Engineer: The target is a methyltransferase type 11 domain-containing protein: MCNIAVIEFFHHYAEVDEFKDKVVLEIGSKYVNGSVRPFIEKFLKPKLYIGIDLEPGLYVDIVTTAEAATNIFGVNRFDVVISTEVIEHVYDWQRVINAIKEVLKPGGYIYI

The starting nanobody, numbered sequentially along its chain, is: EVQLVESGGGLVQAGGSLRLSCVASGITISSDRLAWYRQPPGNERDWVATIKNDASISADSVKGRFTVSRDNAKNTLYLQMNSLEPEDTATYYCWDQNNVIWGQGTLVTVSS

Computed backbone of the complex, before any changes:
């Protein structure tokens, strides 16, 4: 779930050079009540945007778990990882954090 | 009628190469987010690669061996598969995420 405060945060604080021509992964990407993806894709112009979630739905490119991200994508694959409101809902949040660190390129950005 | 039709599958020896084609009819796929998935015998459908415009990402298990591309003039998505392994044996499906349609699949069998 992505509430309006998270969307407003991206509108106000996300920088073009953090996203332009970058490869982006969003964990917990399924649309429920809002999404940062339309703003990011339209205005910040990433090279490629991939969303993952446990369930199929709008803005879910691949149905999988956050913990499986490293196994599916490999290490050092993304410039930016977005994981809003996911960690507080998972039993083993440390495995999620480890997967995020592994798939993220050195010098990449994390939005949690 | 709107459909995606895969072709190019078959029996190949390990180390060999195949190129799969996915021809779209009834829609234009030139700017769509497109993907290849595969379903090994007795297993669930796994993501293989995604392409949007000229940017792509592939699963770690096929990285460096498989290349996704498209020819907009032919309204066709391709998967070039090199250095094939028996573990690549599967039915391969193309997926148009924008139109939410799957192809019927093409079987690839890689023998030792």
């Amino acid at each position: 779930m992505c509430n309006i405060a998270v969307i407003e945060f991206f509108h106000h604080y996300a920088e073009v050079d953090e996203f332009k021509d970058k490869v982006v992964l969003e964990i917990g990407s399924k649309y429920v009540n809002g999404s940062v993806r339309p703003f990011i894709e339209k205005f910040l112009k990433p090279k490629l945007y991939i969303g993952i979630d446990l369930e199929p739905g709008l803005y879910v490119d691949i149905v999988t778990t956050a913990e499986a991200a490293t196994n599916i994508f490999g290490v050092n694959r993304f410039d930016v990882v977005i994981s809003t409101e996911v960690i507080e809902h998972v039993y083993d949040w440390q495995r999620v954090i480890n997967a995020i660190k592994e798939v993220l390129k050195p010098g990449g950005y994390i939005y949690i | 009628e709107v459909q995606l039709v895969e072709s190019g599958g078959g029996l190949v020896q390990a180390g060999g190469s195949l190129r799969l084609s996915c021809v779209a009819s009834g829609i234009t796929i030139s700017s769509d987010r497109l993907a290849w998935y595969r379903q090994p015998p007795g297993n669930e459908r796994d993501w293989v690669a995604t392409i949007k415009n000229d940017a792509s990402i592939s699963a770690d298990s096929v990285k460096g061996r498989f290349t996704v591309s498209r020819d907009n003039a032919k309204n066709t998505l391709y998967l070039q598969m090199n250095s094939l392994e028996p573990e690549d044996t599967a039915t391969y499906y193309c997926w148009d995420q924008n139109n939410v349609i799957w192809g019927q699949g093409t079987l690839v069998t890689v023998s030792s």

Analyst: All structures and binding effects here are computed, not measured.

Engineer: What does R33F/Q97R do? Binder R33 forms salt bridges with target E41 and D61, hydrogen-bonds to the target Y49 backbone and lies near target R37. Binder Q97 hydrogen-bonds to that same D61.

Analyst: Predicted affinity decreases sharply, and no reliable binding pose emerges. Changing both partners of target D61 together may be too disruptive.

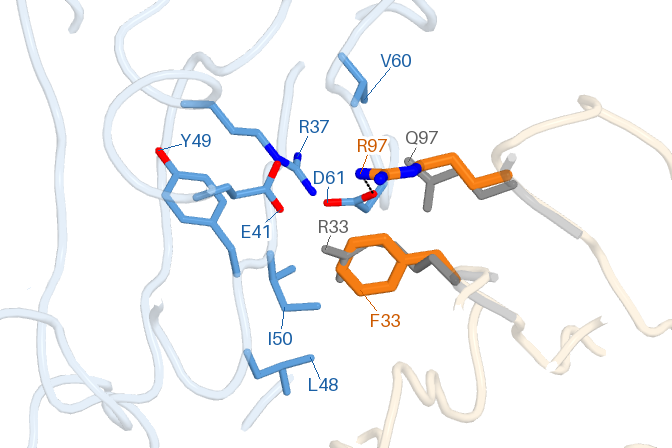
R33F/Q97R near target R37, E41 and D61, with old side chains gray, new ones orange and target residues blue. Throughout, dashed lines are the polar contacts of just the one model drawn; some don't hold up in repeat predictions, and the text doesn't count them.

Engineer: And R33L/T50P/I57V? In CDR2, T50 rests on target I50, and I57 on target L48, I50, R77 and F78.

Analyst: It underperforms badly in silico, with no dependable pose. Proline might distort the binder's strand, though three edits share the result.

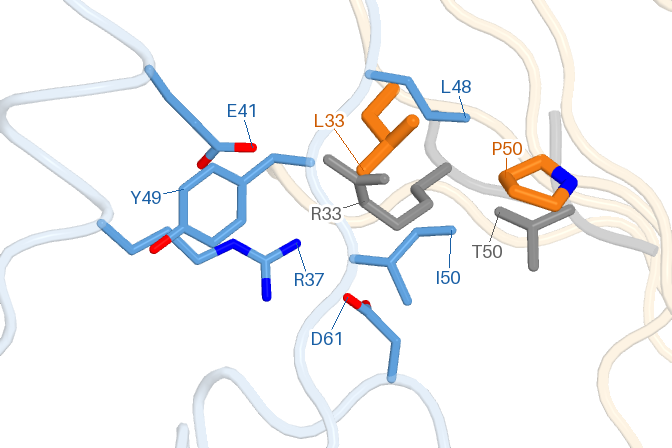
R33L/T50P beside target E41, I50 and D61.

Engineer: I57L/S58T/Q97L includes binder S58, whose backbone hydrogen-bonds to target R77. How does it fare?

Analyst: It brings a large predicted loss. The binder cannot be placed confidently, so no contacts explain why.

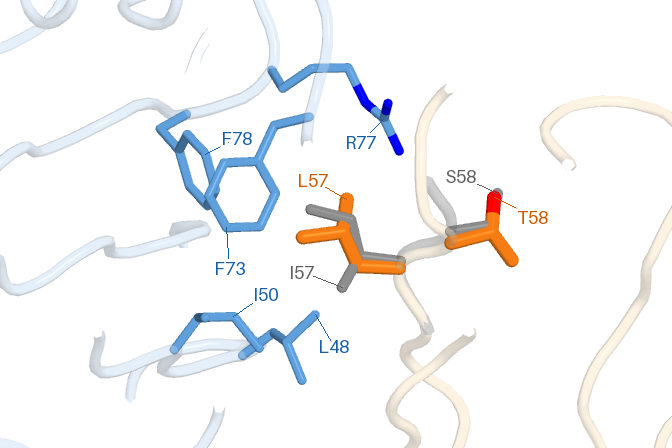
I57L/S58T facing target L48, I50, R77 and F78.

Engineer: What about A55N/S58K? Binder A55 lies against target K47, while S58 meets target R77.

Analyst: Predicted affinity decreases steeply, leaving the pose uncertain. A lysine near target R77 could introduce charge repulsion.

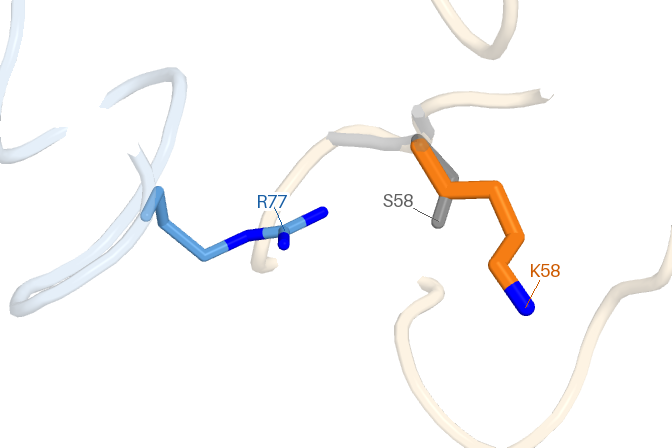
S58K overlaid on the earlier pose beside target R77.

Engineer: R33K/T50Y/I57W keeps the positive charge facing target E41 and D61 and puts aromatics where the binder touches target I50. What happens?

Analyst: The predicted loss is large, and no clear pose forms. Two bulky rings introduced together may crowd that surface.

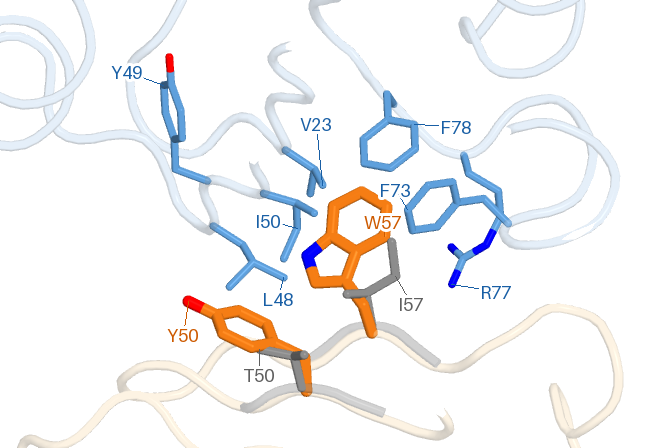
T50Y/I57W overlaid on the earlier pose near target L48, I50 and F73.

Engineer: R33T/A59S replaces the salt-bridging arginine and an alanine that only grazes target I72. What follows?

Analyst: Predicted affinity is essentially unchanged, so the start remains the working design. Binder T33 makes no lasting contact, S59 still grazes target I72, and binder K63 leaves target R77. R33 therefore looks dispensable here, perhaps because repulsion from target R37 offsets its salt bridges.

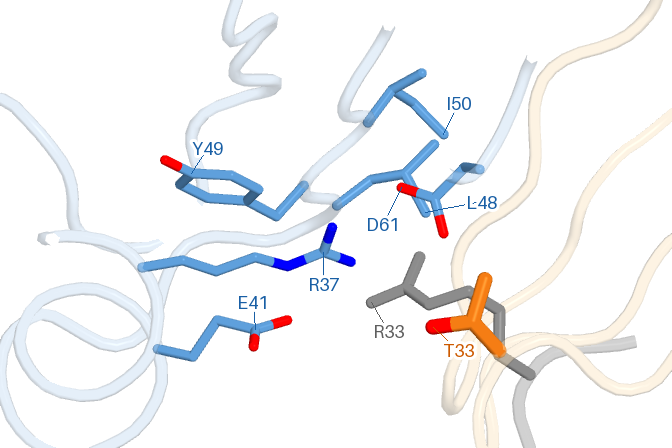
R33T near target R37, E41, Y49 and D61.

Engineer: How about A55L/S56T/I57Y? These binder positions respectively touch target K47, brush target L48 and cover the patch around target I50.

Analyst: This design greatly underperforms the start in silico. Without a trustworthy pose, the cause stays open.

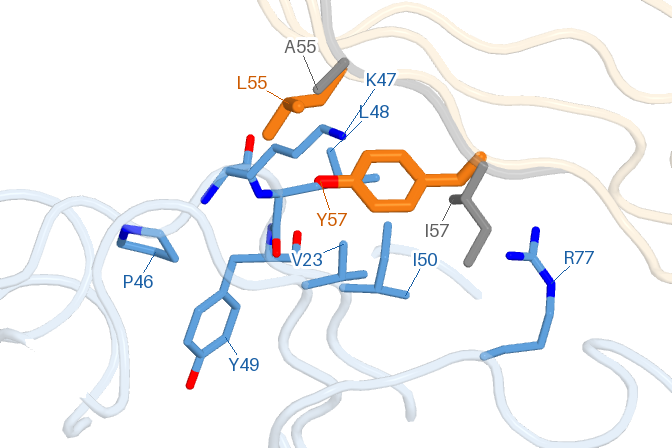
A55L/I57Y overlaid on the earlier pose near target K47, L48, I50 and R77.

Engineer: And K52I/S58Q/N99Y? Binder K52 skims target L48, S58 has its backbone bond to target R77, and N99 has no stable contact.

Analyst: Predicted affinity increases, and this becomes the working design. I52 packs against target L48, Q58 keeps the backbone bond, and Y99 stays unengaged. Binder A55, I57 and Q97 gain contacts with target L48, F73 and the V60 backbone, respectively. Binder R33 and Y37 lose hydrogen bonds to the target backbone, and T50 leaves target I50. Isoleucine plausibly suits this hydrophobic spot better than lysine, but its effect is not isolated.

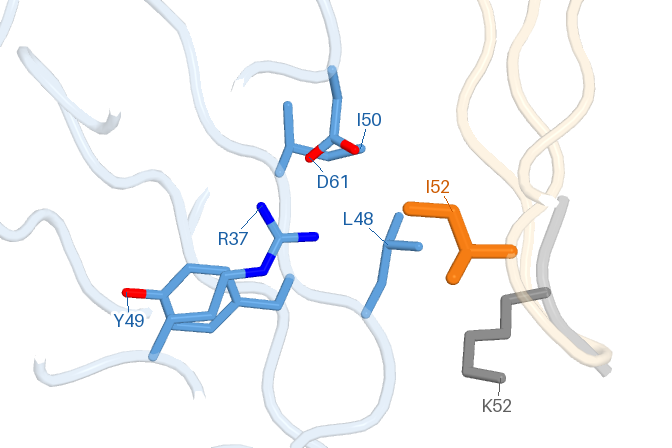
K52I beside target L48 and I50.

Engineer: What does S31D/I57Y do from there? Binder S31 has no regular partner, while I57 touches target L48, I50, F73, R77 and F78.

Analyst: It gives a predicted gain, and both edits carry forward. The pose shifts, setting Y57 against target I50, I62, I72 and F73, while D31 stays free. Binder R33 regains the target Y49 backbone and Y37 meets target V63, although binder W47, I52 and A55 each lose a contact. The ring may fit this hydrophobic cluster well. Since I57Y was also in an earlier losing design, any benefit probably depends on its surroundings.

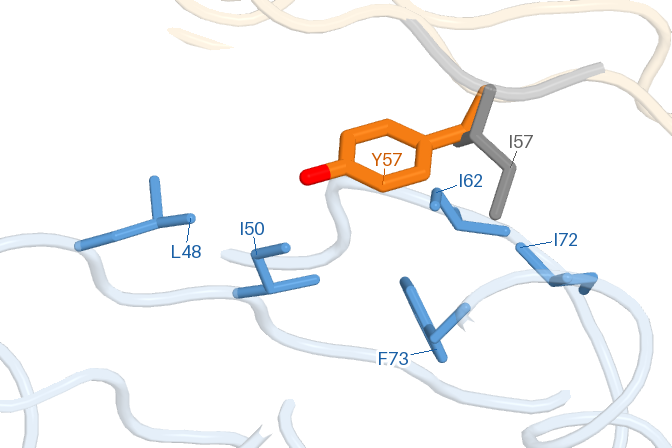
I57Y among target I50, I62, I72 and F73, with the old binder overlaid on the new pose.

Engineer: In this pose, neither binder A55 nor S56 holds a contact. What about A55L/S56T?

Analyst: It outperforms the working design in silico and replaces it. L55 reaches target L48, T56 remains unengaged, and binder Q97 gains a hydrogen bond to the target Y59 backbone. The longer leucine probably adds hydrophobic packing. These edits plus I57Y gave a large predicted loss on the starting sequence, so the background matters.

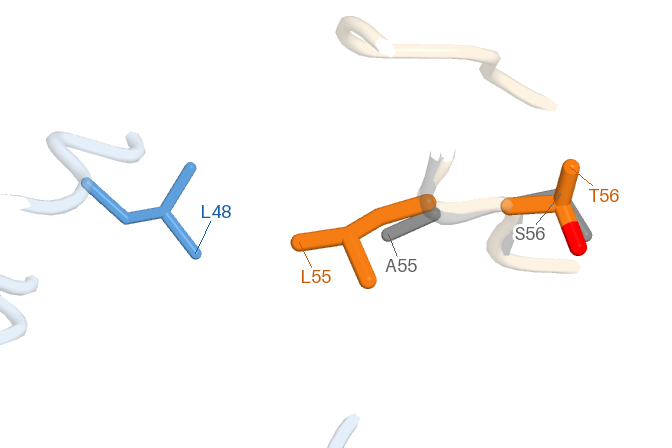
A55L/S56T beside target L48.

Engineer: How does T50W/Y57F/V100I fare? Binder T50 now hydrogen-bonds to the target D61 backbone and touches target I62, Y57 occupies the hydrophobic cluster, and V100 contacts target L58.

Analyst: Predicted affinity decreases greatly, with no credible pose. Tryptophan may be too large for threonine's place, though the other edits could contribute.

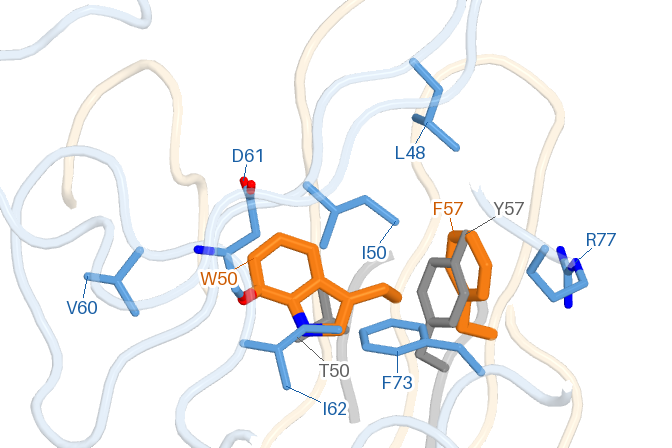
T50W/Y57F near target I50, D61, I62 and F73.

Engineer: And R33Q/Q97R? Both original residues engage target D61, with R33 also reaching target E41 and Q97 target Y59.

Analyst: The result is a large predicted loss and an unresolved pose. Moving the positive charge from CDR1 to CDR3 may put it where it cannot pair well.

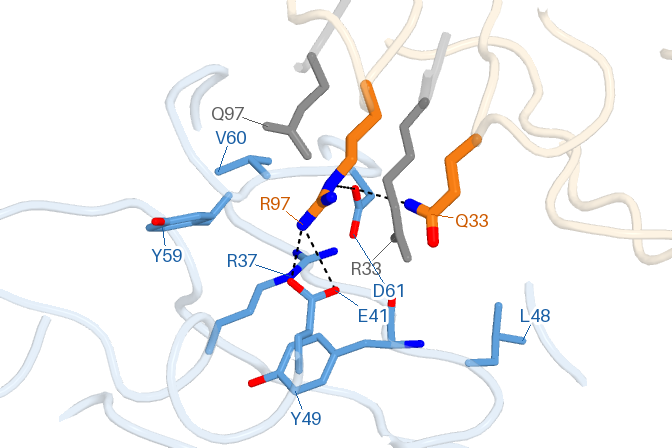
R33Q/Q97R around target R37, E41, Y59 and D61.

Engineer: R33K/Q97K puts lysines at those same two contacts with target D61. What comes of that?

Analyst: It underperforms severely in silico, without a settled pose. Positive charge near the aspartate is apparently not enough, perhaps because target R37 is also close.

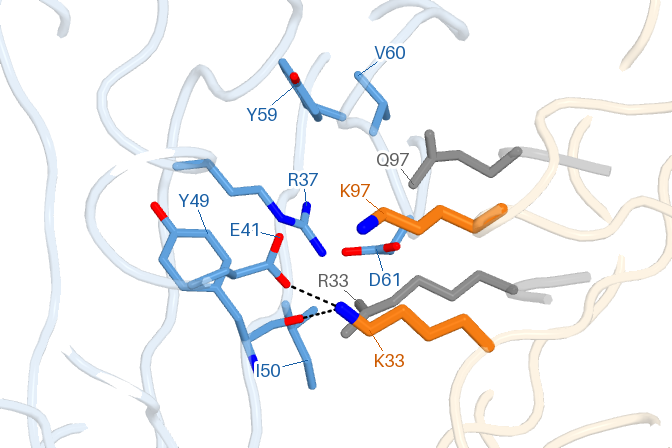
R33K/Q97K around target R37, E41 and D61.

Engineer: R33G/T50S trims two binder side chains that engage target D61, one through its carboxylate and one through its backbone. What is the effect?

Analyst: Predicted affinity decreases. G33 hardly reaches target D61, and S50 only brushes target D61 and I62. Binder Y37, I52 and N53 pick up contacts, while L55 loses target L48. The smaller residues probably leave the center loosely packed.

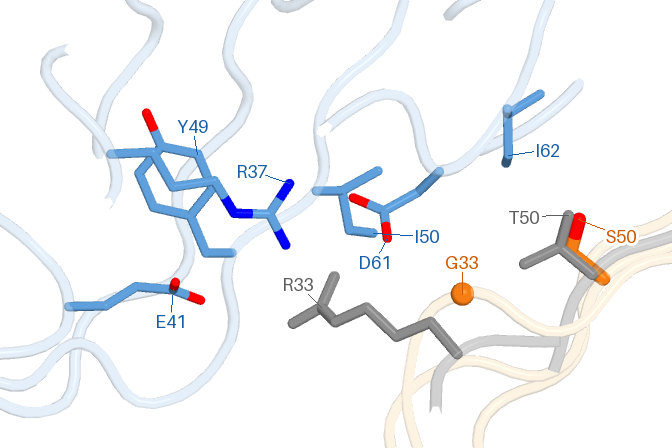
R33G/T50S near target E41, D61 and I62.

Engineer: What about R33Q/Y57W/Q97E, changing two partners of target D61 and the tyrosine in the hydrophobic cluster?

Analyst: There is a heavy predicted loss. Q33 hydrogen-bonds to target D61, and W57 keeps the cluster while adding target L48. E97 bonds to the target Y59 and V60 backbone but brings its negative charge close to D61. That repulsion, together with the lost salt bridges, may outweigh the added contacts.

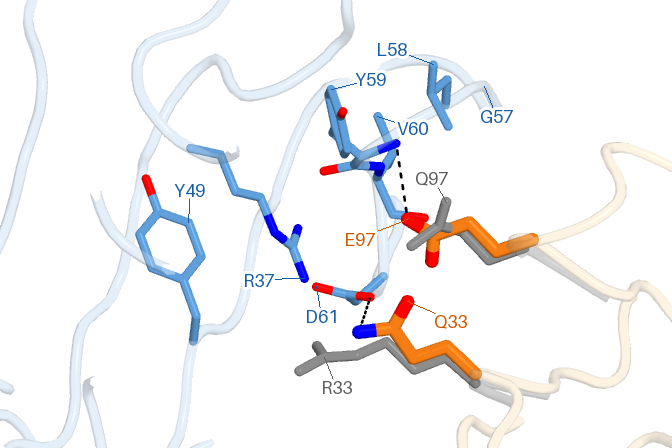
R33Q/Q97E beside target Y59, V60 and D61.

Engineer: R33L/Q97F makes those two polar partners of target D61 hydrophobic. How does it do?

Analyst: It underperforms by a wide margin in silico, and its placement is unreliable. The pair might cover the aspartate without satisfying its hydrogen bonding.

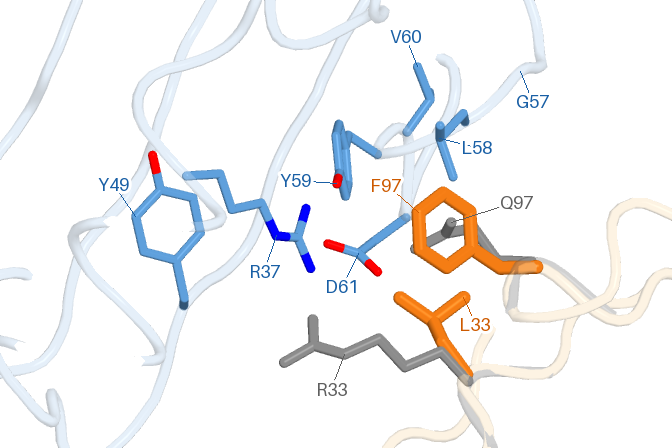
R33L/Q97F overlaid on the earlier pose near target R37, Y59 and D61.

Engineer: And W95L/Q97I? Binder W95 rests on target G57, and Q97 hydrogen-bonds to target D61 and the Y59 backbone.

Analyst: Predicted affinity increases, making this the working design. L95 has no persistent contact, I97 packs against target D61, and binder V100 now reaches target G57. The contacts do not readily explain a gain despite lost hydrogen bonds. Isoleucine may be acceptable because binder R33 still pairs with D61, but neither edit is tested alone.

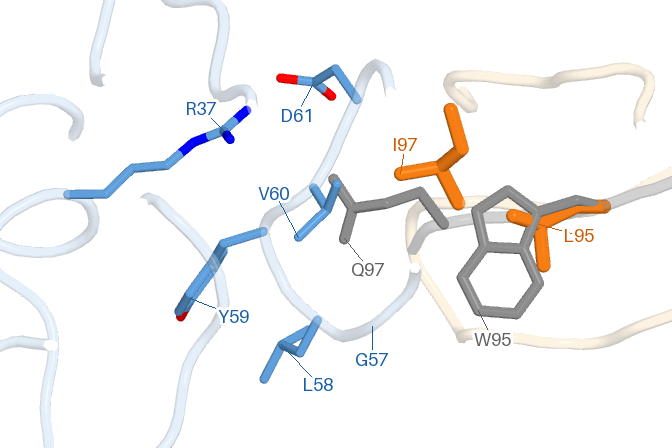
W95L/Q97I along target G57, Y59 and D61.

Engineer: What does R33A/T50I/L55F do? Binder R33 and T50 make polar contacts with target D61, and L55 lies on target L48.

Analyst: Predicted affinity decreases sharply, with no convincing pose, so the working design stands. Isoleucine lacks threonine's hydroxyl, and losing that along with the arginine may leave target D61 poorly matched.

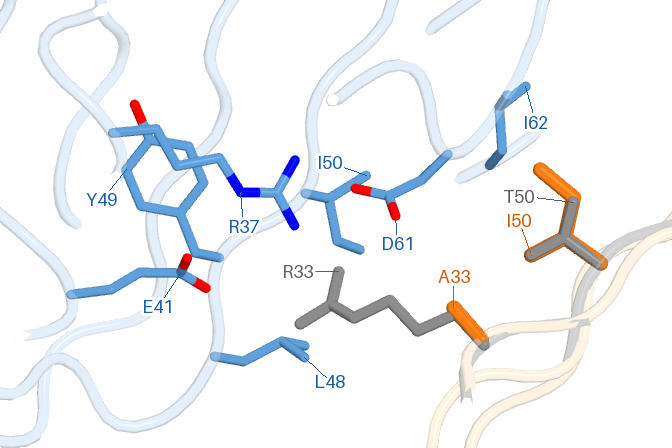
R33A/T50I overlaid on the earlier pose near target Y49, D61 and I62.

Engineer: Which design is best overall?

Analyst: The one carrying S31D/K52I/A55L/S56T/I57Y/S58Q/W95L/Q97I/N99Y. It far outperforms the start in silico, with moderate confidence in its modelled interface.

Its sequence is: EVQLVESGGGLVQAGGSLRLSCVASGITISDDRLAWYRQPPGNERDWVATIINDLTYQADSVKGRFTVSRDNAKNTLYLQMNSLEPEDTATYYCLDINYVIWGQGTLVTVSS

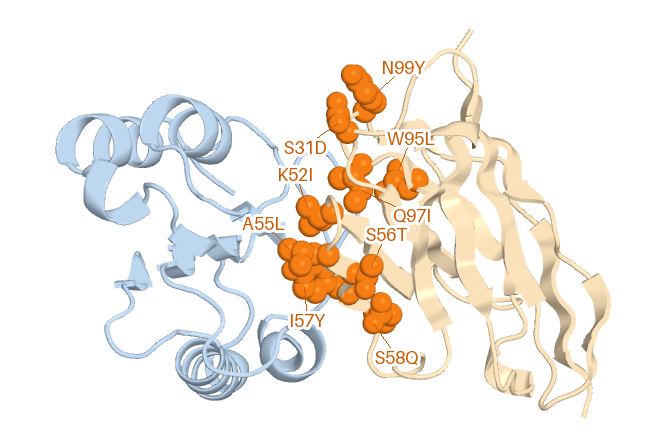
The final complex, with the target pale blue, the binder pale orange and side chains that differ from the start as orange spheres.

Engineer: What does this target want from a binder?

Analyst: The predictions favor hydrophobic coverage of target L48, I50, I62, I72 and F73. CDR2 provides it through aliphatic side chains at 52 and 55 and tyrosine at 57. Binder framework residues Y37 and W47 extend the packing to target V63, while binder V100 and W102 cover the target loop from P56 to L58.

Around target D61, they favor keeping polar partners: threonine at binder position 50 for the backbone, and arginine at 33 for the carboxylate, although threonine at 33 is tolerated in the starting background. With those partners present, isoleucine fits at 97 alongside leucine at 95.

They disfavor replacing binder R33 and Q97 together, as well as designs with a charge at 97 or with proline or greater bulk at 50. All these preferences come from combined edits, and the same CDR2 edits can accompany a predicted loss in one background and a gain in another, so each is best judged together with its neighbors.